A minibinder for a DNA repair methyltransferase

The target was methylated-DNA--protein-cysteine methyltransferase from Betaproteobacteria, an enzyme that repairs DNA by moving an alkyl group from guanine onto one of its own cysteines. The site was a patch of helices and loops, with hydrophobic surfaces lying among positively charged side chains.

Target sequence: MSSALPPLPMTDDSVFTPIPTRWDAVLDLPFGRLGLRCTTERVLALEYLPASTPAQAPASALGREVQAQLQAYCHDPDHRFDLPLDDVGTIFQRRVWALLRAIPRGRTLRYGEAAAQLGSAARAVGQACAANPFAPVVPCHRIVARAGLGGFAHSTDAQGELLRIKRWLLQHEGAMA

Starting binder, 63 residues: SAKDIILRIPLPGGEKLEITAEAIFNAEEFDKLSEEDKEKLDRVWEEYDPFELKEMAIKEAKR

Structure prediction before any mutation:
Amino acid sequence: MSSALPPLPMTDDSVFTPIPTRWDAVLDLPFGRLGLRCTTERVLALEYLPASTPAQAPASALGREVQAQLQAYCHDPDHRFDLPLDDVGTIFQRRVWALLRAIPRGRTLRYGEAAAQLGSAARAVGQACAANPFAPVVPCHRIVARAGLGGFAHSTDAQGELLRIKRWLLQHEGAMA
Amino acid sequence: SAKDIILRIPLPGGEKLEITAEAIFNAEEFDKLSEEDKEKLDRVWEEYDPFELKEMAIKEAKR
């Protein structure tokens, strides 16, 4: 069974948009706004949101613990997350996400390097990274394109927020100046 | 839906890839692409960051 992947933020009920899903919290963190969906026992999704998204304090004990650990990470990039993440993803996706968590703070891999470690292809790794339901706890920001952030530049004029968040995370971790 | 969202992604050399957001992000949809589009999509994943591709899809979905 394919896992229920957190969708990209979309305007309708597409596979990428959790509608009518509302967030259980919208955390206001130094890098930006992070949406949380959780039960009393499990974190179901962590997703970067537009800076315009109204903050919403967590109402549950787990939600408050998620906020506390993310705040701790934002003060100390060596903070290690200990959160009950939902058990989702295909076998391959979980292999990619485990590899992401094994990349040391301050380091990055390129997609081809990660693919070589997994016996796979850069596209497949990229797709699994994009499907990451728990950013930044599963640190997909630690895999970068061949050109890196400084060399991407294609047409990012209106869509700077996700790349701005990625730059913040990499700078915070010492992987980028 | 993601199959209704079409991106036009520039590639080096003035080429473009026209592709649905579903085909970018869904591994099962890759096999349905033409050989030319498969090659272009592999280049897209070399040239673009996943955060950048996600942001492109979000922007297009809002149009």

The binder engaged mainly through helices 3 and 4. Its F30, L41, D42 and W45 gathered around target R123, while its E46, E47 and D49 formed salt bridges with target R146 or K166. Helix 4 lay against target Y111, A130 and L162. Each candidate was compared with the incumbent, the best design so far. Every structure and effect on binding here came from computation, not experiment.

1. Checked in silico, I58K looked like a downgrade. This helix 4 position only grazed target L162 before and after, and binder L41 stopped packing against target R123. A charge may be unwelcome beside leucine, but such light contact explained little.

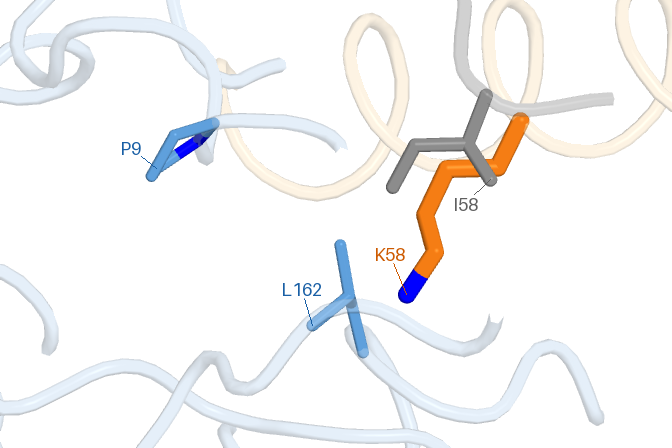
I58K near target P9 and L162, with the old side chain gray, the new one orange and target residues blue. Only one of the repeated predictions is pictured each time, with dashes for its possible hydrogen bonds; the text counts only contacts that most of the models share.

2. The predicted binding call for K16V/D42Q/P50V was a large gain, and this became the incumbent. In helix 4, V50 kept proline's packing on target Y111, added a backbone hydrogen bond to it and reached target A130. Proline lacks a backbone NH, so replacing it plausibly supplied a missing donor. Q42 in helix 3 gave up the salt bridge to target R123, and position 16 in strand 2 made no lasting contact. No change was tested alone, so the credit stayed shared.

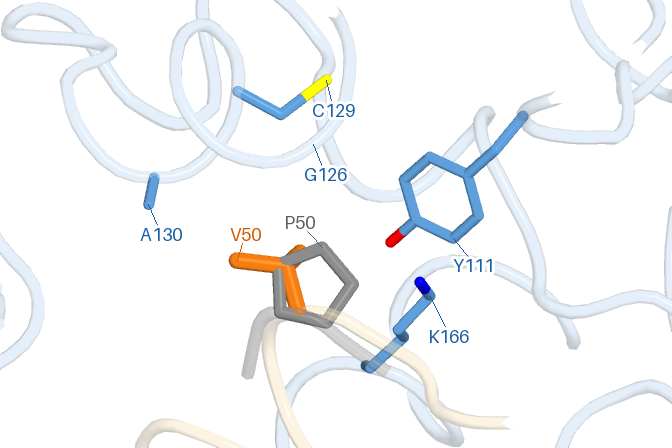
P50V among target Y111, G126, C129 and A130.

3. Here was the computed call for A27F/F30Y/F51G: binding was sharply down. The candidate could not be placed reliably on the target. F51 in helix 4 had nestled among target Y48, C140, H141, L162 and K166, a space glycine would leave empty. The two helix 2 changes near target R123 may also have contributed.

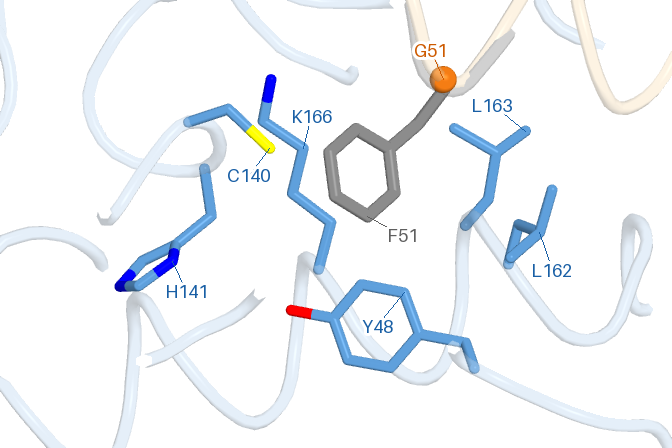
F51G laid onto the earlier pose, with target Y48, C140, H141 and L162.

4. Once E55F was introduced, the design became a weaker predicted binder. The helix 4 glutamate had hydrogen-bonded to the backbone of target E161 and L162. Phenylalanine rested against target D157 and G160 but could not replace those bonds, a likely cost. Binder F51 also slipped away from target C140 and H141.

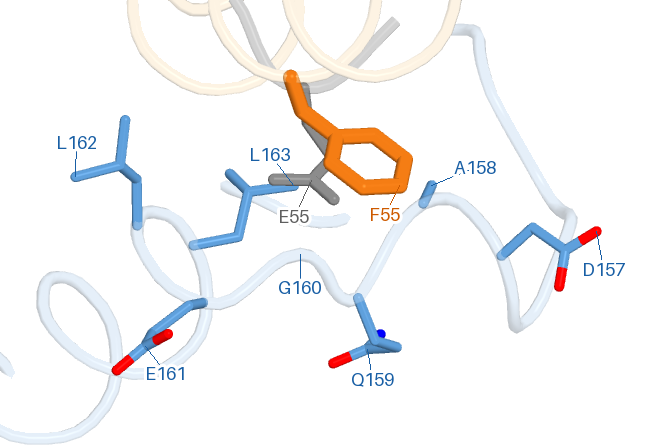
E55F beside target D157, G160, E161 and L162.

5. Given L41Y/Y48F, the candidate was expected to fall far short of the incumbent. Y41 in helix 3 turned a glancing contact with target R123 into packing and hydrogen-bonded to target Q127. Binder loop residue 48 moved from target F152 to H154, the pose shifted, and binder W45 left target Q127. The rearrangement may have outweighed the new contacts, though either change could have caused it.

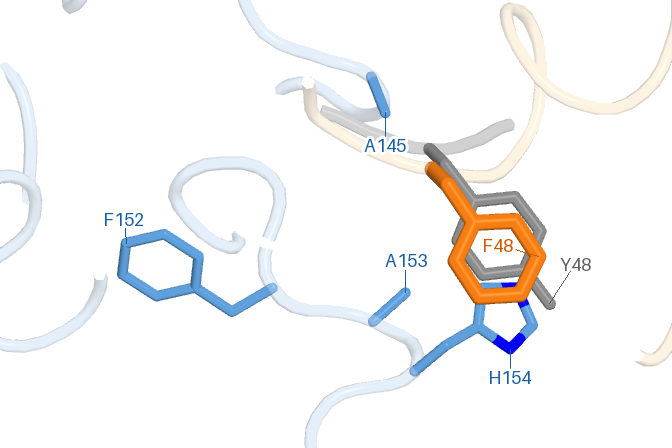
Binder Y48F near target F152, A153 and H154.

6. In silico, L41V looked like an upgrade, and it was carried forward. Leucine and valine both merely brushed target R123, so the contacts did not explain the gain. A smaller side chain may simply have fitted this part of helix 3 more comfortably.

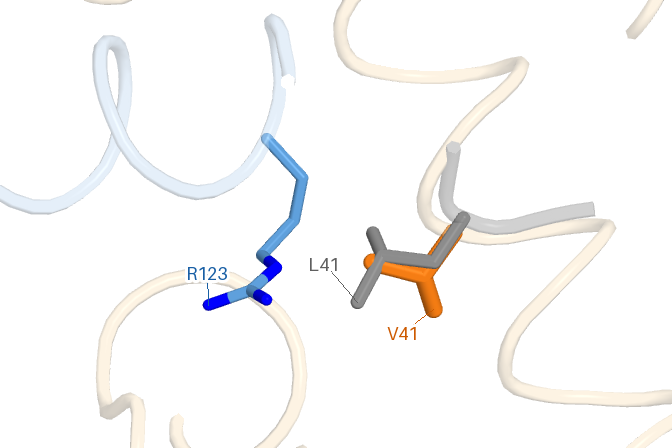
L41V beside target R123.

7. For Y48I/V50I/I58M, the predicted binding call was a loss. I48 still lay against target F152 and M58 against target L162, while I50 kept valine's contacts and added target C129. With the partners preserved, nothing showed which of these hydrophobic swaps was responsible.

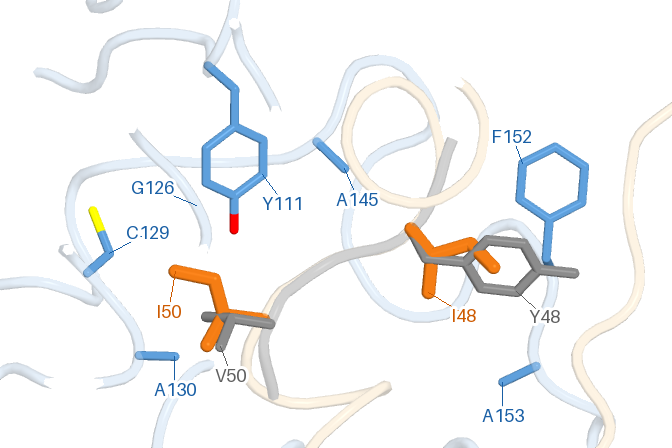
V50I and Y48I with target Y111, C129, A130 and F152.

8. The computed call for A2L/F51T/E52P put binding far down, with no dependable pose. Threonine is too small to fill the space F51 occupied, and proline at 52, where glutamate had packed on target L163, could have altered the start of helix 4. Binder A2 had only skimmed target L8. As in candidate 3, losing F51 was a likely but unisolated cause.

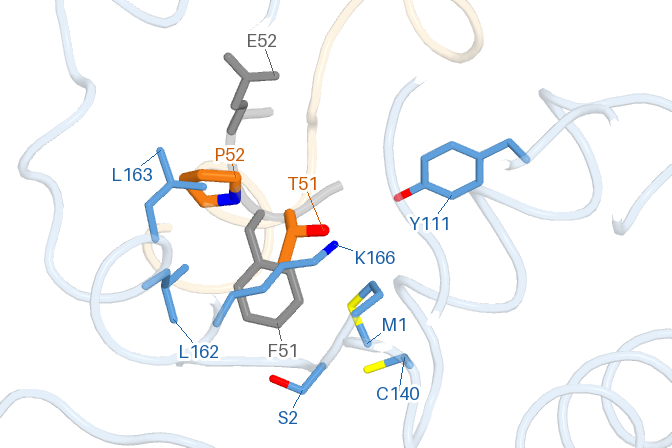
F51T and E52P laid onto the earlier pose, near target C140, L162, L163 and K166.

9. With K3D/V50Y introduced, the design became a much weaker predicted binder. Loop position 3 had no steady partner either way. Y50 kept the backbone bond to target Y111 and the contact with A130, but exchanged packing on Y111 for target C129 and C140. Tyrosine may have been too bulky here, although the charge reversal could also have mattered.

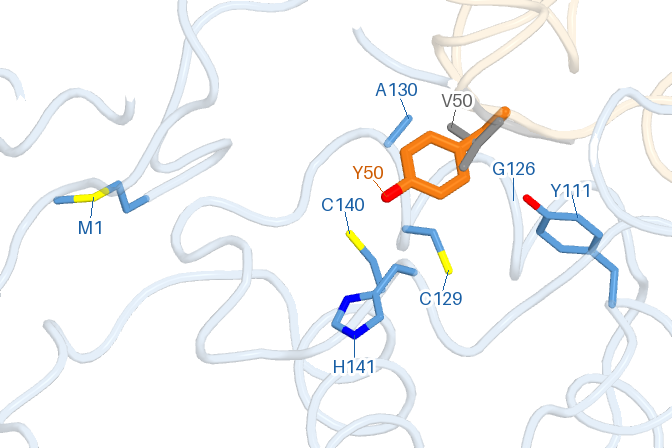
V50Y among target Y111, C129, A130 and C140.

10. Given K59E, the candidate was expected to roughly equal the incumbent, and it was not kept. The helix 4 lysine's salt bridge to target D157 disappeared and the pose shifted. That ion pair apparently contributed little, as often happens when water competes for the charges.

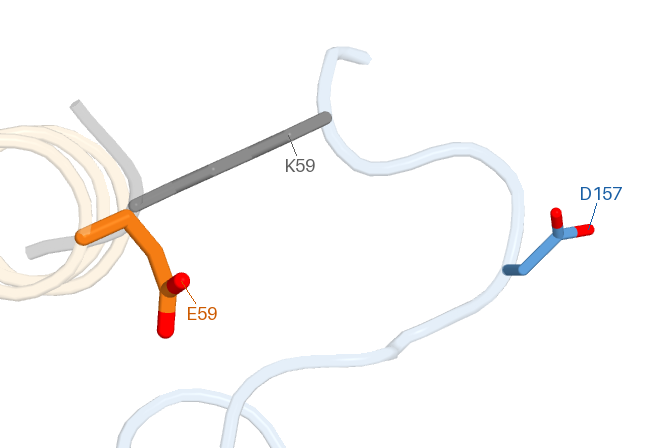
K59E beside target D157.

11. Checked in silico, A2S/E52S looked like a wash, so the incumbent stayed. S2 gained a backbone hydrogen bond with target D12 and packed on target V15. S52 stayed against target L163 and hydrogen-bonded to the backbone of target G150, while binder D49 lost its bond to target A145. The new contacts brought no clear net benefit.

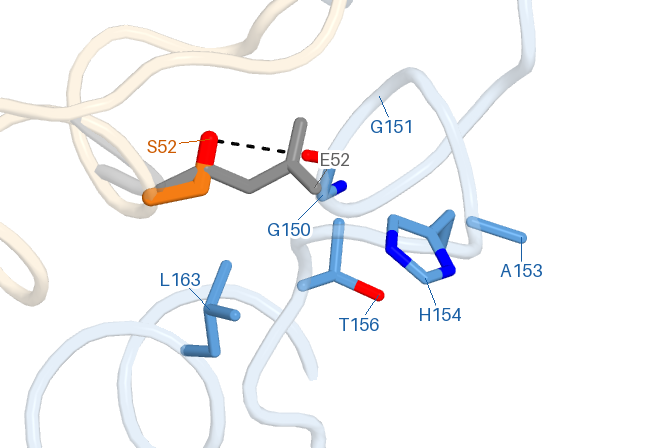
E52S near target G150, G151 and L163.

12. The predicted binding call for K54Y was a large loss. This helix 4 lysine had stretched along target M1, A130 and L162 and hydrogen-bonded to the A130 backbone. Tyrosine still touched A130 but turned toward target L5, P6 and L8, giving up the bond and L162. A flexible chain with a charged tip seemed to suit this spot better than a rigid ring.

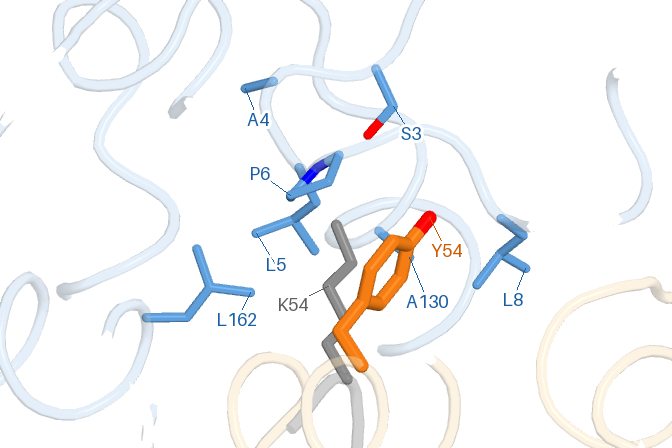
K54Y with target L5, P6, L8, A130 and L162.

13. Here was the computed call for F30A: binding was down. The helix 2 ring had packed against target R123, whereas alanine scarcely reached it. Binder D31, V41 and Q42 picked up contacts with that arginine, but apparently could not replace an aromatic face, which pairs well with arginine's flat, charged group.

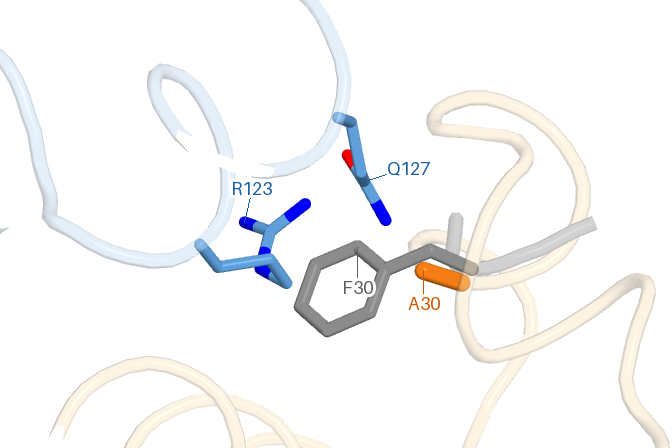
F30A beside target R123 and Q127.

14. Once I58F was introduced, predicted binding became neither tighter nor weaker, and isoleucine stayed. The ring packed on target L8 instead of L162, while binder V50 lost its packing on target Y111 and binder D49 its bond to target A145. The new hydrophobic contact may have offset those losses.

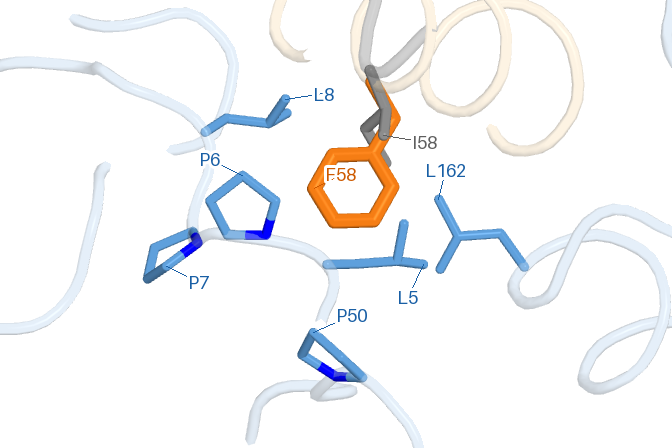
I58F near target L5, L8 and L162.

15. Given V50L/E52S, the candidate was expected to surpass the incumbent, and it took over. L50 kept the backbone bond to target Y111 and packed on target C129 and A130, while binder W45 picked up packing on Y111. S52 left target L163 and bonded to the G150 backbone. Binder K54 lost its packing on A130, and D49 its bond to target A145. E52S had made little difference alongside A2S, which pointed toward leucine or the pairing without proving either.

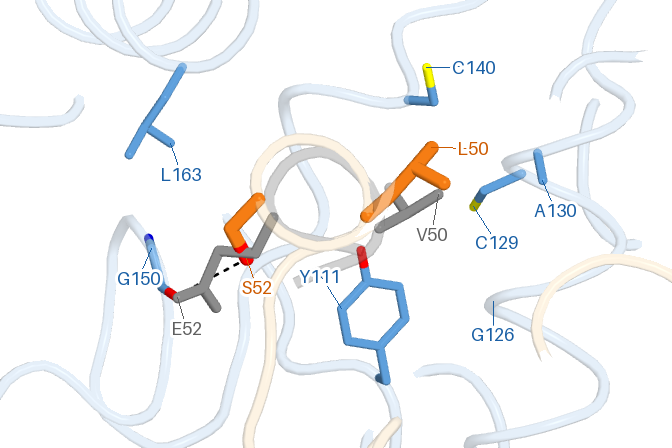
V50L and E52S with target Y111, C129, A130 and G150.

16. In silico, E22D/A61N looked like a wash and was not adopted. Neither position, in helices 1 and 4 respectively, held a steady target contact before or after. Small additions elsewhere, including binder P10 against target F152, made no evident difference.

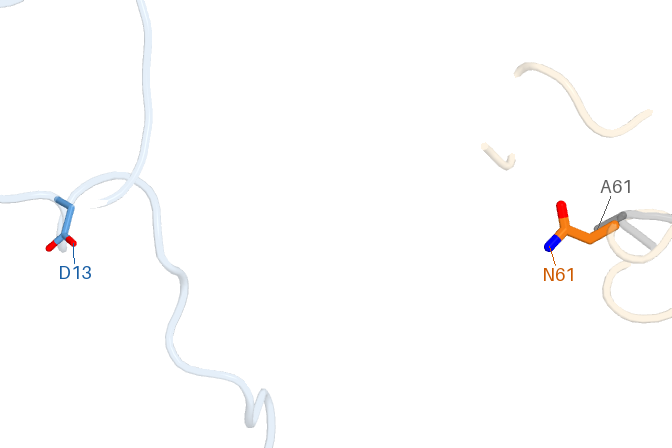
A61N with target D13.

17. For L11Y/V44L/W45F, the predicted binding call was a loss. In helix 3, F45 kept tryptophan's partners, target Y111, A122, R123 and G126, and position 44 stayed out of contact. Position 11 in strand 1 still only grazed target F152. The smaller ring may have covered its patch less fully, and binder F51 lost target H141, but the cause was not isolated.

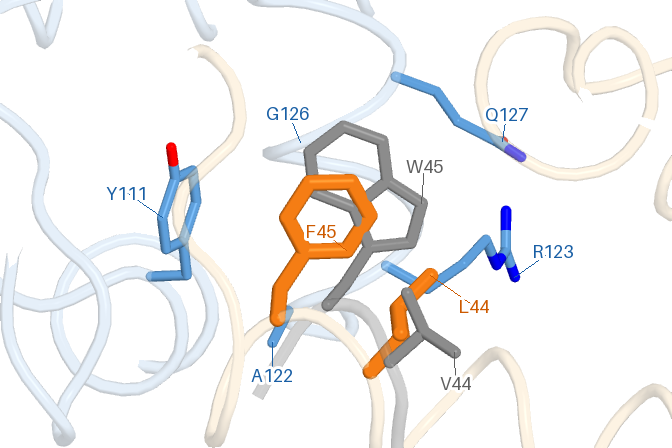
W45F and V44L near target Y111, A122, R123 and G126.

18. The computed call for A2S/K54Q put binding sharply down, and no reliable pose emerged. Binder A2 had lacked a steady partner, while K54 had rested on target L162. Since A2S was tolerated in candidate 11, losing the lysine was the likelier cause, though that contact hardly explained so large a drop.

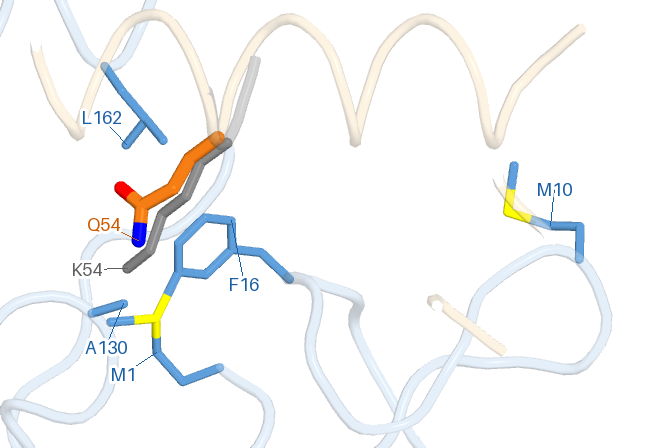
K54Q near target M1, A130 and L162.

The best design was candidate 15, which carried K16V/L41V/D42Q/P50L/E52S relative to the start. It was predicted to bind far better than the starting design, with a confidently modelled interface.

Final sequence: SAKDIILRIPLPGGEVLEITAEAIFNAEEFDKLSEEDKEKVQRVWEEYDLFSLKEMAIKEAKR

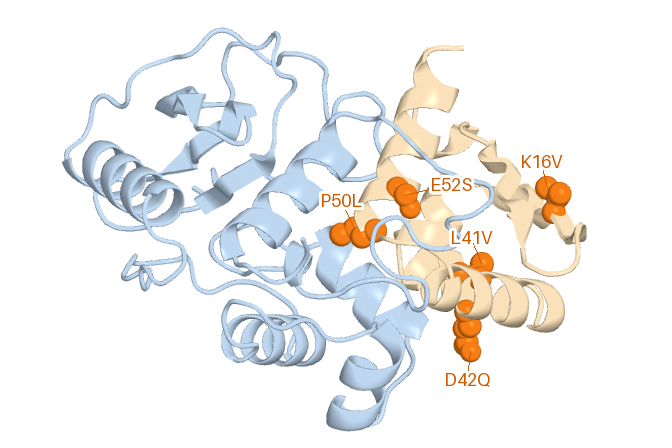
The final complex, with the target pale blue, the binder pale orange and side chains that differ from the start as orange spheres.

Against this target, the predictions favored a binder anchored by helix 4. Binder position 50 did best with an aliphatic side chain and a backbone able to bond to target Y111: valine and leucine appeared in gains, isoleucine and tyrosine in losses, always alongside other changes. The favored designs kept F51 against target C140, H141 and L162, K54 along L162, and E55 bonded to the backbone of target E161 and L162. Serine at 52 fitted beside target G150.

Around target R123, the predictions favored aromatic F30, probably W45 too, and a compact valine at binder position 41. Acidic E47 and D49 paired with target R146 and K166 in the final design, though neither was varied, while the salt bridges from binder D42 and K59 appeared dispensable. The changes to avoid were shrinking F30 or F51, replacing K54, trading E55's hydrogen bonds for a ring, and putting lysine at binder position 58.